The target is a glutaredoxin domain-containing protein from Eubacteriales, possibly a single domain of it.

Target sequence: MKVIMYGTLICEDCVEALKVLEEKKIDVDFRDFNEKTENIKGFLKYRDELAMFDEIKKENKIGIPCFVLEDETITLDVEEVMKKAECE

Starting antibody Fv, numbered sequentially along each chain: VH: EVQLVESGGGLVQPGGSLRLSCVASGFTFSSYSMNWVRQAPGKGLEWLSYIYKSGGLTYYADSVKGRFTISRDNAKNSMYLQMNSLRAEDTAVYYCVRLQAYTPQQENTRGLGSWGQGTLVTVSS VL: DIVMTQSPLSLPVTPGEPASISCRSSQSVLLIILNQLDWYLQKPGQSPQLLIYLASKRASGVPDRFSGSGSGTDFTLKISRVEAEDVGVYYCMQNTLPLTFGQGTRLEIK

Structure prediction before any mutation:
């Protein structure tokens, strides 16, 4: 199973997500904001358009880590990624 | 201030069960993953278990897998370790440990930065 | 599991002299660019305390005579001048899942 993760190594939740995903040997395409602006722009397409981010924006949060699954499911919850991996 | 207080230790016979508790205060408990670490008398540190901040992901050391169960109740700011089929080699001080530490100055420190005082478990005939 | 091996296991040191503790992991503890390697000190009668995280970063309040270095599988903790308060057991730990500690190095004043 492959998953795209948007985030940054400055974010503690992102680092923790990478640790739990690596332990389960999930193939993570990490879109690191510190690596190139294309990764930030790719994330902002979701953050600016999807209603799931409305509360995130009201609370002045970034919304990371953000996961995009192969079936195009988008989630902020690493547990959902784990559940999907077990069903595959 | 960050405080972690373990309880539930004591004397138990081999094959018995014991439930440890850890009550947290001074931080938003539901935002942090938690660990149990033990230390047998005169011995080194042994990591036992991890629980993700939501309670939905758990990991165990091989030495306790199948016998110990970690859980948490975020509404009560509490973490637990249910210990079954106890053996003499489980005799140790058990520590409740927060994975990440923040100071009053809000420094981001990574690692096992906040440790409780420990609770002693003695497994003896 | 990643096995962490410390050397030496016992380290008698004359006050004012340097000390060095080695830690080796059975496989890389690098997460992307981050070395998931911590150092802890347990002073007599106390709970462990964090000294170094990410191989080389000092935790708050840790004196600058403590330094960490290394990458991947080989790591070192150095104390430039040992003081009496530095007595205790030093542990390295790899901070990936599952977490594992080294055996400990007992530092004593001789």
């Amino acid at each position: 199973m492959k998953v795209i993760m948007y985030g940054t190594l400055i974010c503690e939740d992102c680092v923790e997500a990478l640790k739990v995903l690596e332990e389960k040997k999930i193939d993570v395409d990490f879109r690191d904001f510190n690596e190139k602006t294309e990764n930030i722009k790719g994330f902002l397409k979701y953050r600016d358009e999807l209603a799931m981010f409305d509360e995130i924006k009201k609370e002045n949060k970034i919304g990371i880590p953000c996961f995009v699954l192969e079936d195009e499911t988008i989630t902020l919850d690493v547990e959902e990624v784990m559940k999907k991996a077990e069903c595959e | 201030e960050v405080q972690l207080v373990e309880s539930g230790g004591g004397l138990v016979q081999p094959g018995g069960s014991l439930r440890l508790s850890c009550v947290a205060s001074g931080f938003t408990f539901s935002s942090y993953s938690m660990n149990w670490v033990r230390q047998a008398p005169g011995k080194g540190l042994e990591w036992l278990s991890y629980i993700y901040k939501s309670g939905g992901l758990t990991y165990y050391a091989d030495s306790v897998k199948g016998r110990f169960t970690i859980s948490r109740d975020n509404a009560k700011n509490s973490m637990y370790l249910q210990m079954n089929s106890l053996r003499a080699e489980d005799t140790a001080v058990y520590y409740c440990v927060r994975l990440q530490a923040y100071t009053p100055q809000q420094e981001n420190t990574r690692g096992l930065g906040s440790w409780g005082q420990g609770t002693l478990v003695t497994v003896s005939s | 599991d990643i096995v962490m091996t410390q050397s030496p296991l016992s380290l008698p040191v004359t006050p004012g002299e340097p000390a060095s503790i080695s830690c080796r992991s059975s496989q890389s503890v690098l997460l992307i660019i981050l070395n998931q390697l911590d150092w802890y000190l347990q002073k007599p009668g106390q709970s462990p305390q964090l000294l170094i995280y990410l191989a080389s970063k000092r935790a708050s309040g840790v004196p600058d005579r403590f330094s960490g270095s290394g990458s991947g599988t080989d790591f070192t903790l150095k104390i430039s001048r040992v003081e009496a308060e530095d007595v205790g057991v030093y542990y390295c730990m790899q901070n990936t899942l599952p977490l594992t500690f080294g055996q400990g190095t007992r530092l004593e004043i001789k």

Nothing here has been measured in a binding experiment; all structures and outcomes come from computational prediction.

Step 1 makes the heavy-chain edits Tyr52→Leu/Tyr59→Phe/Tyr102→Arg and comes out far behind the starting design in the prediction. In the starting design, the two CDR-H2 tyrosines rest on the target's helices, Tyr52 against target Glu16 and Val78, and Tyr59 against target Val20, Glu23 and Lys24. Tyr102, in CDR-H3, lies against target Glu12. The variant cannot be placed reliably on the target, so its contacts are unknown and no single edit can be blamed. The starting design remains the running best.

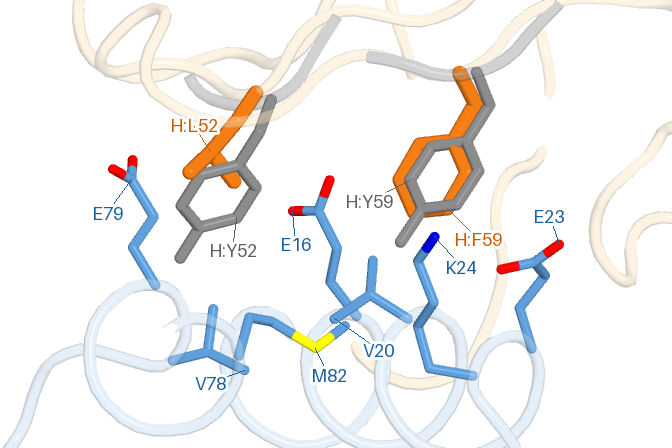
Heavy-chain Tyr52→Leu/Tyr59→Phe overlaid on the earlier pose near target Glu16, Val20, Glu23 and Val78, with old side chains in gray, new ones in orange and target residues in blue. These views use one predicted model apiece and draw its polar contacts as dashes; the text goes by what most predictions agree on, which may be fewer bonds.

Step 2, heavy-chain Gln100→Asn in CDR-H3, is expected to enhance affinity. The edit keeps the amide and shortens the side chain by one carbon. Both residues only graze target Glu12, so the contacts do not explain the gain. Asn100 is carried forward.

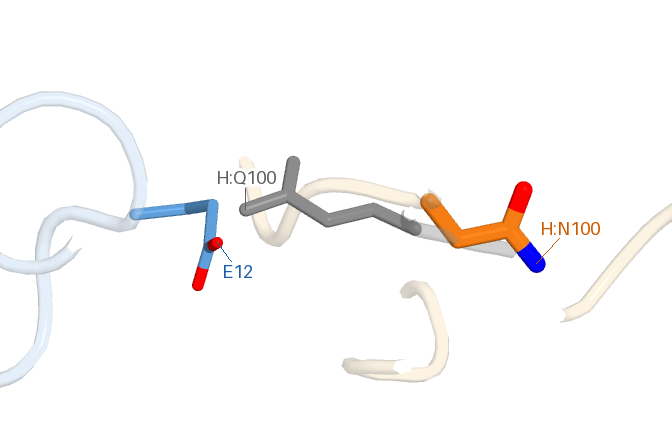
Heavy-chain Gln100→Asn beside target Glu12.

Step 3 combines heavy-chain Tyr102→His/Arg110→Leu with light-chain Leu97→Met, and it underperforms the running best in silico. In CDR-H3, Arg110 forms a salt bridge with target Glu12 and hydrogen bonds to the backbone of target Leu9 and Ile10. Leucine can do neither and simply lies against target Glu12 and Val15. In CDR-L3, Met97 keeps the contact that Leu97 has with target Glu23 but loses the one with target Val20. Heavy-chain His102 adds hydrogen bonds to target Glu12 and Asp13, which apparently do not make up for the losses. The edits are dropped.

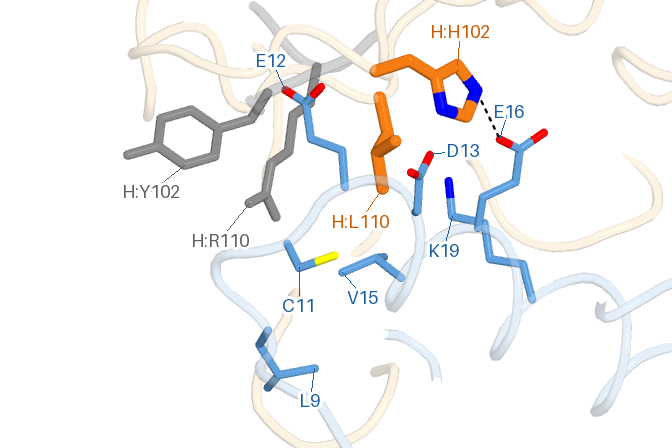
Heavy-chain Arg110→Leu/Tyr102→His with target Leu9, Glu12, Asp13 and Val15.

In step 4, light-chain Ile32→Glu/Pro98→Leu is predicted to boost binding. In CDR-L1, Ile32 touches target Leu9, while Glu32 reaches both Leu9 and Phe30, presumably through the nonpolar stretch of its side chain. In CDR-L3, Pro98 has no lasting contact, whereas Leu98 settles against target Glu23. Light-chain Leu97 also picks up target Lys19, though heavy-chain Tyr50 and Tyr59 lose their packing on target Val20. The wider light-chain footprint may account for the gain, but this step cannot divide the credit. Both edits enter the running best.

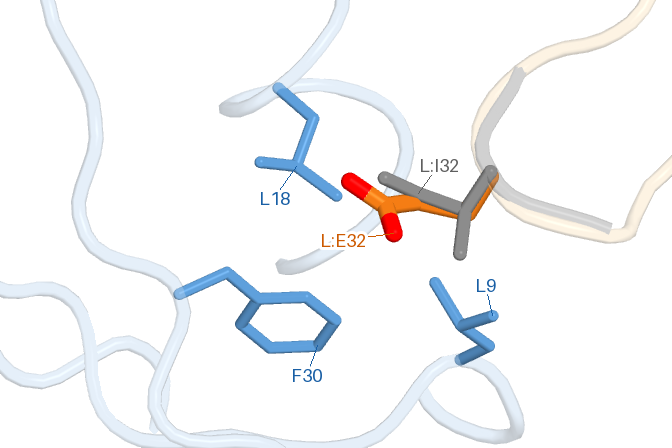
Light-chain Ile32→Glu with target Leu9, Leu18 and Phe30.

Step 5, heavy-chain Leu57→Val/Ala101→Ser, is inferior by the score. In CDR-H2, the smaller Val57 meets the same target residues as the leucine, Glu79 and Met82. In CDR-H3, Ser101 sits more firmly against target Glu12 than the alanine does. These small differences offer no clear reason for the decline, and the running best is unchanged.

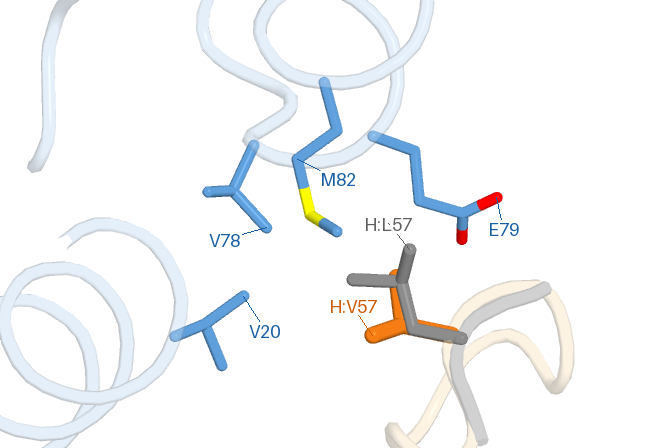
Heavy-chain Leu57→Val near target Val78, Glu79 and Met82.

Step 6 makes the heavy-chain edits Leu57→Val/Ala101→Ser/Gly111→Asp and outperforms the running best in silico. It differs from step 5 only by Asp111, so that residue turns the result around in this background, although it makes no steady contact with the target. Val57 still meets target Glu79 and Met82, but the contacts of heavy-chain CDR-H3 are rearranged. Ser101 now lies against target Val15 and Glu16, Asn100 hydrogen bonds to target Glu12, and Thr103 gains target Leu9 and Ile10, while Arg110 gives up its bonds to their backbone. Glycine is unusually flexible, so replacing it may favor a loop shape that fits the target better. All three edits are kept.

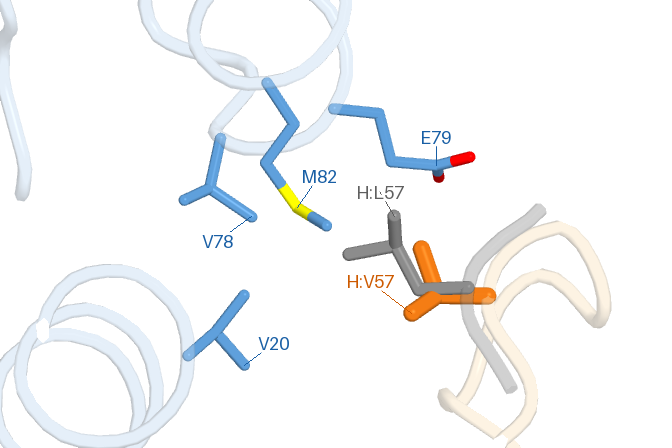
Heavy-chain Leu57→Val with target Val20, Val78, Glu79 and Met82.

Step 7, heavy-chain Ser54→Asp/Tyr59→Asn in CDR-H2, is expected to reduce affinity sharply. In the running best, Ser54 hydrogen bonds to target Glu79 and Tyr59 rests on target Glu23. The variant has no dependable pose. An aspartate would put negative charge beside target Glu79, and an asparagine would offer much less surface than the tyrosine ring. Either could be responsible, and neither is kept.

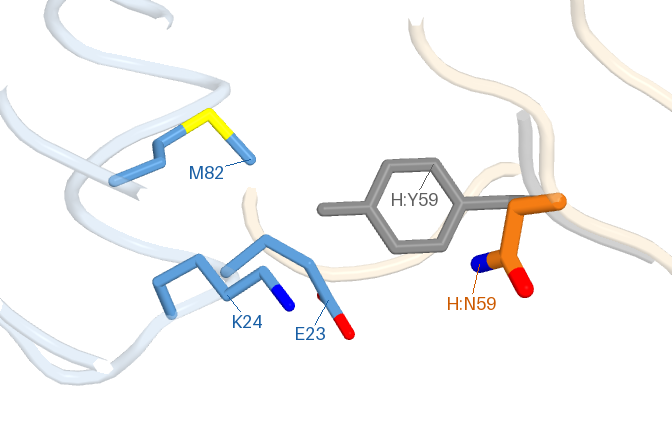
Heavy-chain Tyr59→Asn overlaid on the earlier pose, with target Glu23, Lys24 and Met82.

With step 8, heavy-chain Leu99→Asp in CDR-H3, the design comes out ahead in the prediction. Leu99 has no stable partner on the target, but Asp99 forms a salt bridge with target Lys19, at the price of sitting near the like-charged target Glu16. Around it, heavy-chain Lys53 gains a salt bridge to target Glu16, Asn100 trades its bond to target Glu12 for a backbone hydrogen bond with Lys19, and Tyr52 moves from target Glu16 to Val20. Heavy-chain Tyr50 loses its hydrogen bond to target Glu16. The new charge pairs probably outweigh the repulsion and the lost bonds. Asp99 joins the running best.

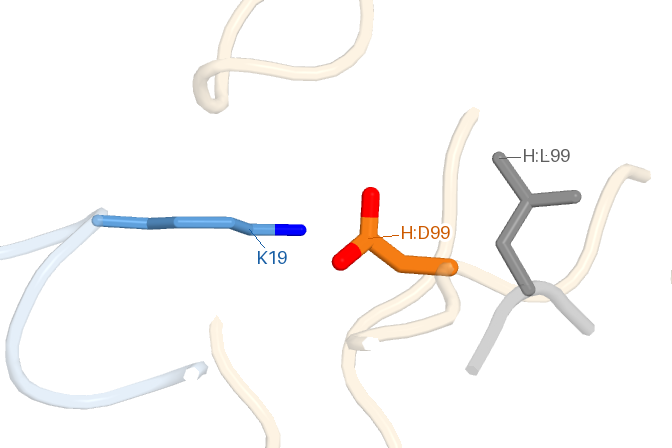
Heavy-chain Leu99→Asp beside target Lys19.

Step 9, light-chain Thr96→Asn/Leu98→Arg in CDR-L3, is about level with the running best by the score. Asn96 only brushes target Lys19, as the threonine does, and Arg98 replaces the leucine's packing on target Glu23 with a salt bridge. Light-chain Asn95 loses a hydrogen bond to target Lys19, while heavy-chain Asp99 is no longer close to target Glu16. Gains and losses appear to cancel, and the edits are not adopted.

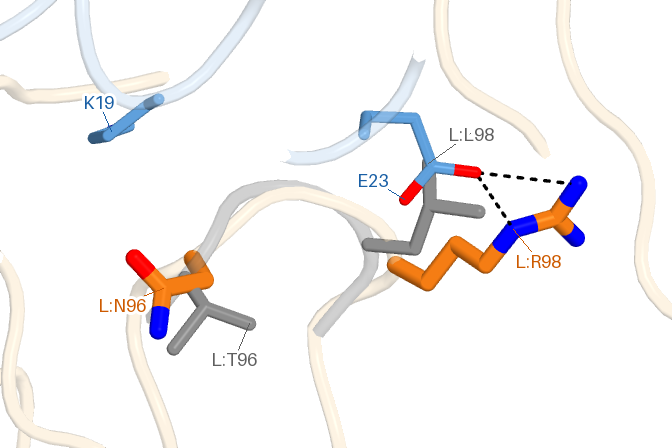
Light-chain Thr96→Asn/Leu98→Arg with target Lys19 and Glu23.

In step 10, heavy-chain Tyr52→Gln/Thr103→Gln is far inferior by the score. Tyr52 spans target Val20, Val78 and Glu79, and Thr103 fits against the target stretch from Leu9 to Glu12. No trustworthy pose emerges with the two glutamines. A flexible amide may be a poor substitute for a ring on the valines, or too long for the threonine's place, but the effects cannot be separated. The running best stands.

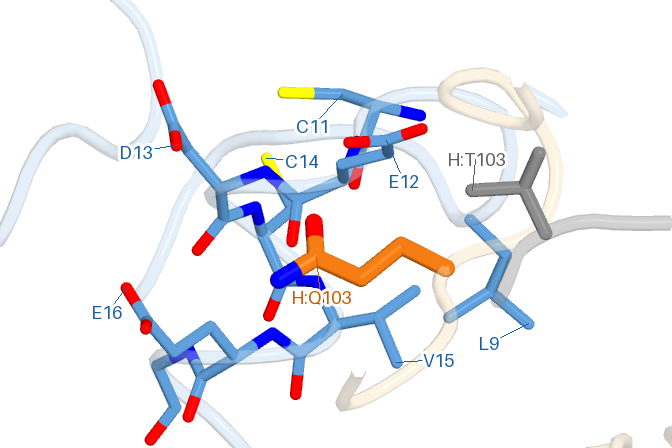
Heavy-chain Thr103→Gln overlaid on the earlier pose, with target Leu9, Cys11, Glu12 and neighboring residues.

Step 11, heavy-chain Ser33→Gln/Asp99→Arg, is predicted to diminish binding greatly. In the running best, Ser33 in CDR-H1 hydrogen bonds to target Glu16, and Asp99 pairs with target Lys19. In the variant the pose shifts and neither new residue holds on to the target. Heavy-chain Tyr52, Lys53 and Asn100 also lose contacts with target Val20, Glu16 and Lys19, respectively. Repulsion between the arginine and target Lys19 is a plausible cause, as is crowding by the glutamine. Both edits are discarded.

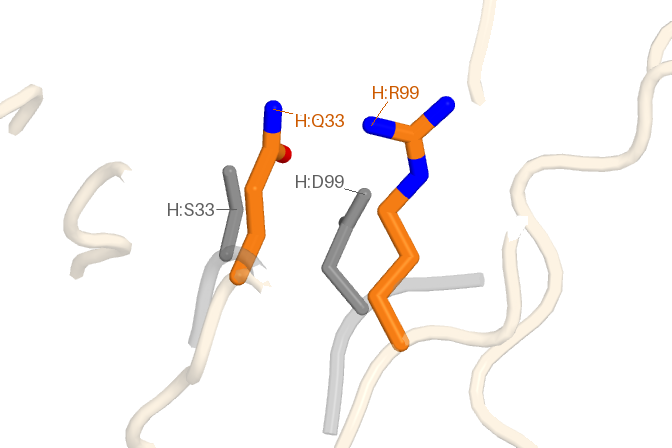
Heavy-chain Ser33→Gln/Asp99→Arg with the old binder overlaid on the new pose and no target residue near enough to draw.

Step 12 pairs heavy-chain Gln105→Tyr with light-chain Leu98→Pro and falls far behind in the prediction. In CDR-H3, Tyr105 reaches target Ile10, where the glutamine has no regular contact. Restoring the light-chain proline, however, removes the packing of Leu98 on target Glu23. Target Lys19 also loses its hydrogen bond with heavy-chain Ser101 and its contact with light-chain Leu97. New contacts from heavy-chain Tyr52 and Tyr59 do not seem to compensate, and the running best is retained.

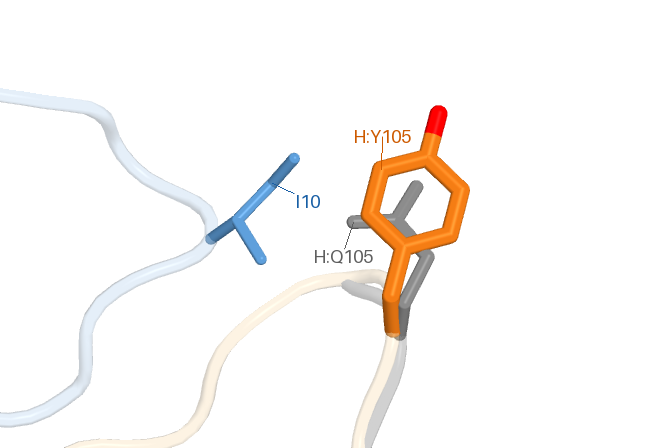
Heavy-chain Gln105→Tyr beside target Ile10.

Step 13, heavy-chain Tyr102→Ile with light-chain Leu97→Trp, underperforms badly in silico. Heavy-chain Tyr102 only skims target Val15 in the running best, while light-chain Leu97 nestles among target Lys19, Val20 and Glu23. The variant yields no reliable complex. Tryptophan may be too bulky for that spot on the helix, though the β-branched isoleucine could also disturb CDR-H3. Neither edit goes forward.

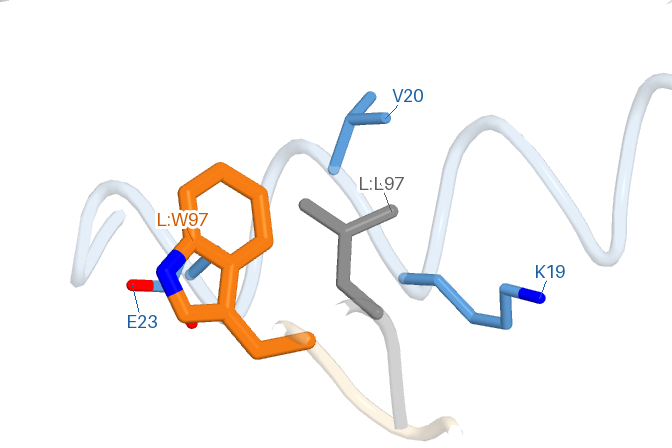
Light-chain Leu97→Trp overlaid on the earlier pose, with target Lys19, Val20 and Glu23.

Step 14 makes light-chain Leu98→Pro alone, and it is expected to reduce affinity by a wide margin. As in step 12, the proline leaves target Glu23, and heavy-chain Ser101 loses its hydrogen bond to target Lys19. Heavy-chain Tyr59 gains a hydrogen bond to target Glu23 and contact with Lys24 without rescuing the design. The proline is therefore enough to cause a loss like that of step 12, which suggests that Leu98 contributes to the gain in step 4. The leucine stays.

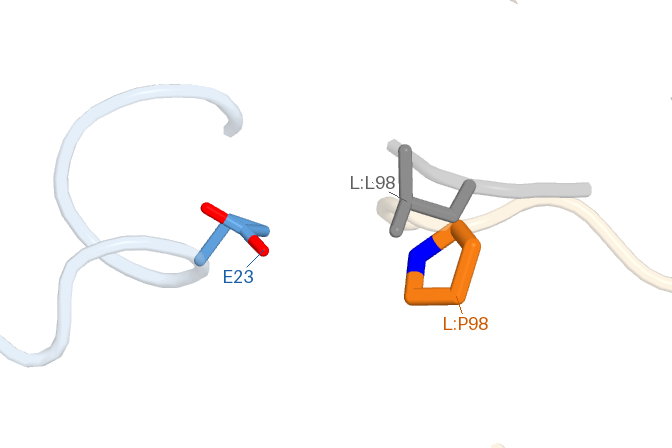
Light-chain Leu98→Pro beside target Glu23.

Step 15, heavy-chain Tyr52→Arg, is predicted to diminish binding severely. The tyrosine covers target Val20, Val78 and Glu79, and with arginine the complex is no longer modelled with confidence. Nearby target glutamates might seem to invite a positive charge, but the two valines probably need a broad, largely nonpolar ring. This edit alone is enough to lose the pose, so the changes at this position may also explain steps 1 and 10. Tyr52 is retained.

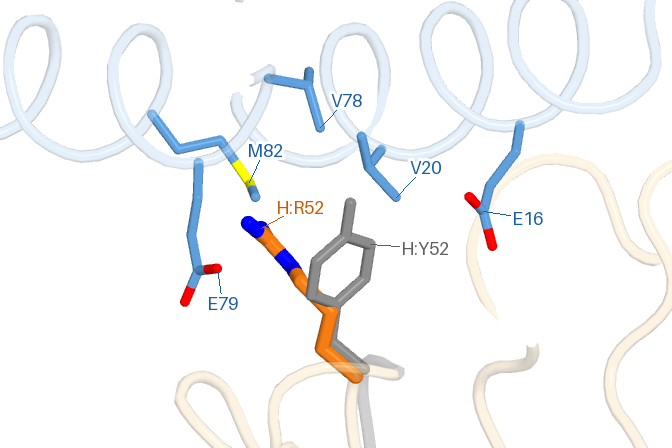
Heavy-chain Tyr52→Arg overlaid on the earlier pose, with target Glu16, Val20, Val78, Glu79 and Met82.

In step 16, light-chain Gln36→Phe/Thr96→Arg proves far inferior by the score. In CDR-L1, Phe36 presses against target Val15 and Lys19, which the glutamine only grazes. Arg96 leaves the threonine's faint contact with target Lys19 and forms a salt bridge with target Glu22. Light-chain Asn95 loses a hydrogen bond to target Lys19, but that also happens in step 9 with no net penalty. The contacts thus leave the large drop unexplained, and the edits are set aside.

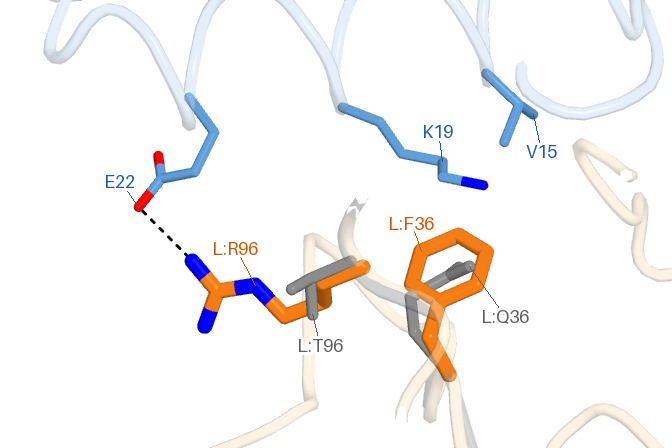
Light-chain Gln36→Phe/Thr96→Arg with target Val15, Lys19 and Glu22.

Step 17, light-chain Leu98→Asn, comes out behind in the prediction. Asparagine hydrogen bonds to target Glu23 instead of lying against it. A neutral hydrogen bond has to compete with water and may be worth less than the leucine's packing. Across the residues tried here, a substantial contact with target Glu23 seems to matter: proline makes none and fares worst, while the arginine salt bridge holds level in the company of light-chain Asn96. The running best keeps Leu98.

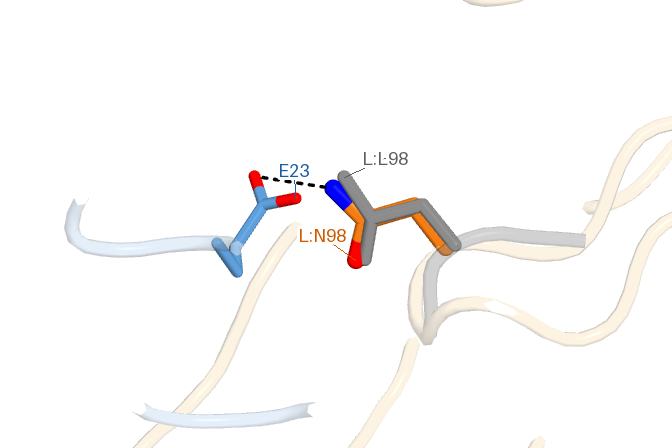
Light-chain Leu98→Asn beside target Glu23.

Step 18, heavy-chain Tyr50→Ala/Tyr52→His in CDR-H2, is expected to reduce affinity drastically. Tyr50 has only a glancing contact with target Val20 in the running best, whereas Tyr52 covers target Val20, Val78 and Glu79. The variant cannot be positioned with any certainty. Histidine is smaller and more polar than tyrosine and may cover the valines poorly, although removing the Tyr50 ring could also leave the loop unsupported. The edits are not kept.

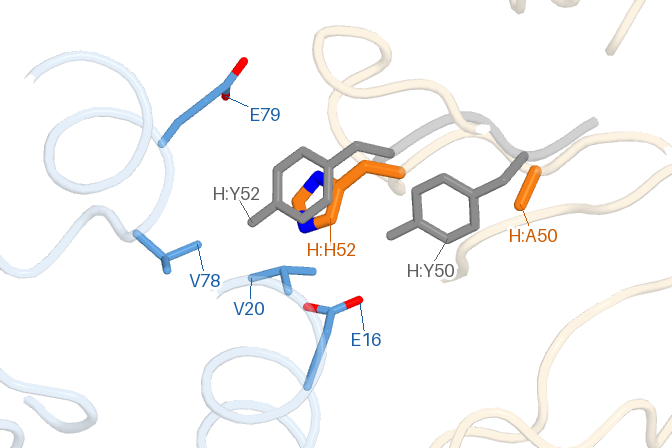
Heavy-chain Tyr50→Ala/Tyr52→His overlaid on the earlier pose, with target Glu16, Val20, Val78 and Glu79.

The best design overall is the one from step 8, which carries heavy-chain Leu57→Val/Leu99→Asp/Gln100→Asn/Ala101→Ser/Gly111→Asp and light-chain Ile32→Glu/Pro98→Leu. It is far superior to the starting design by the score, and its interface is predicted with confidence.

Final sequence: VH: EVQLVESGGGLVQPGGSLRLSCVASGFTFSSYSMNWVRQAPGKGLEWLSYIYKSGGVTYYADSVKGRFTISRDNAKNSMYLQMNSLRAEDTAVYYCVRDNSYTPQQENTRDLGSWGQGTLVTVSS VL: DIVMTQSPLSLPVTPGEPASISCRSSQSVLLEILNQLDWYLQKPGQSPQLLIYLASKRASGVPDRFSGSGSGTDFTLKISRVEAEDVGVYYCMQNTLLLTFGQGTRLEIK

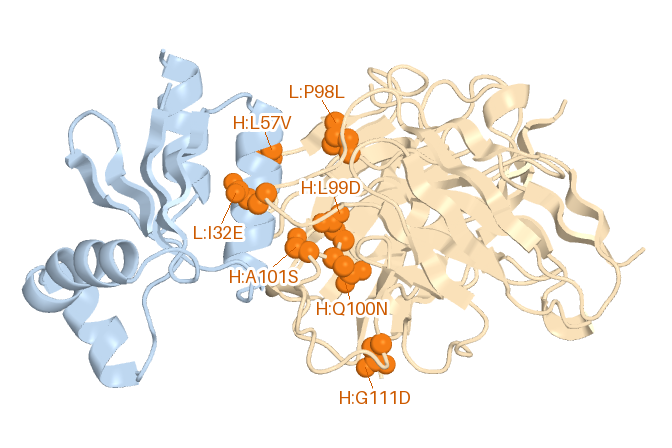
The whole final complex, with the target in pale blue, the binder in pale orange and the side chains that differ from the start as orange spheres.

The predictions favor a binder that surrounds target Lys19 with polar partners, namely an acid at heavy-chain 99 and hydrogen bonds from heavy-chain Asn100 and Ser101 and light-chain Asn95. The target's acidic residues are met by hydrogen-bond donors and positive charge, with heavy-chain Ser33 at Glu16, Lys53 at Asp13 and Glu16, Ser54 at Glu79 and Gln106 at Glu12. For packing, the predictions favor tyrosine at heavy-chain 52, over target Val20 and Val78, and leucines at light-chain 97 and 98, along the helix bearing target Glu23. Heavy-chain Thr103 and light-chain residues 31 to 34 cover the region around target Leu9, and heavy-chain Asp111 appears to help indirectly through the shape of CDR-H3.

The clearest things to avoid, according to the predictions, are arginine at heavy-chain 52 and proline or, less severely, asparagine at light-chain 98. Other replacements of heavy-chain Tyr52, an acid facing target Glu79, a base at heavy-chain 99 and a bulky ring at light-chain 97 are also suspect, though each appears only in combination with other edits.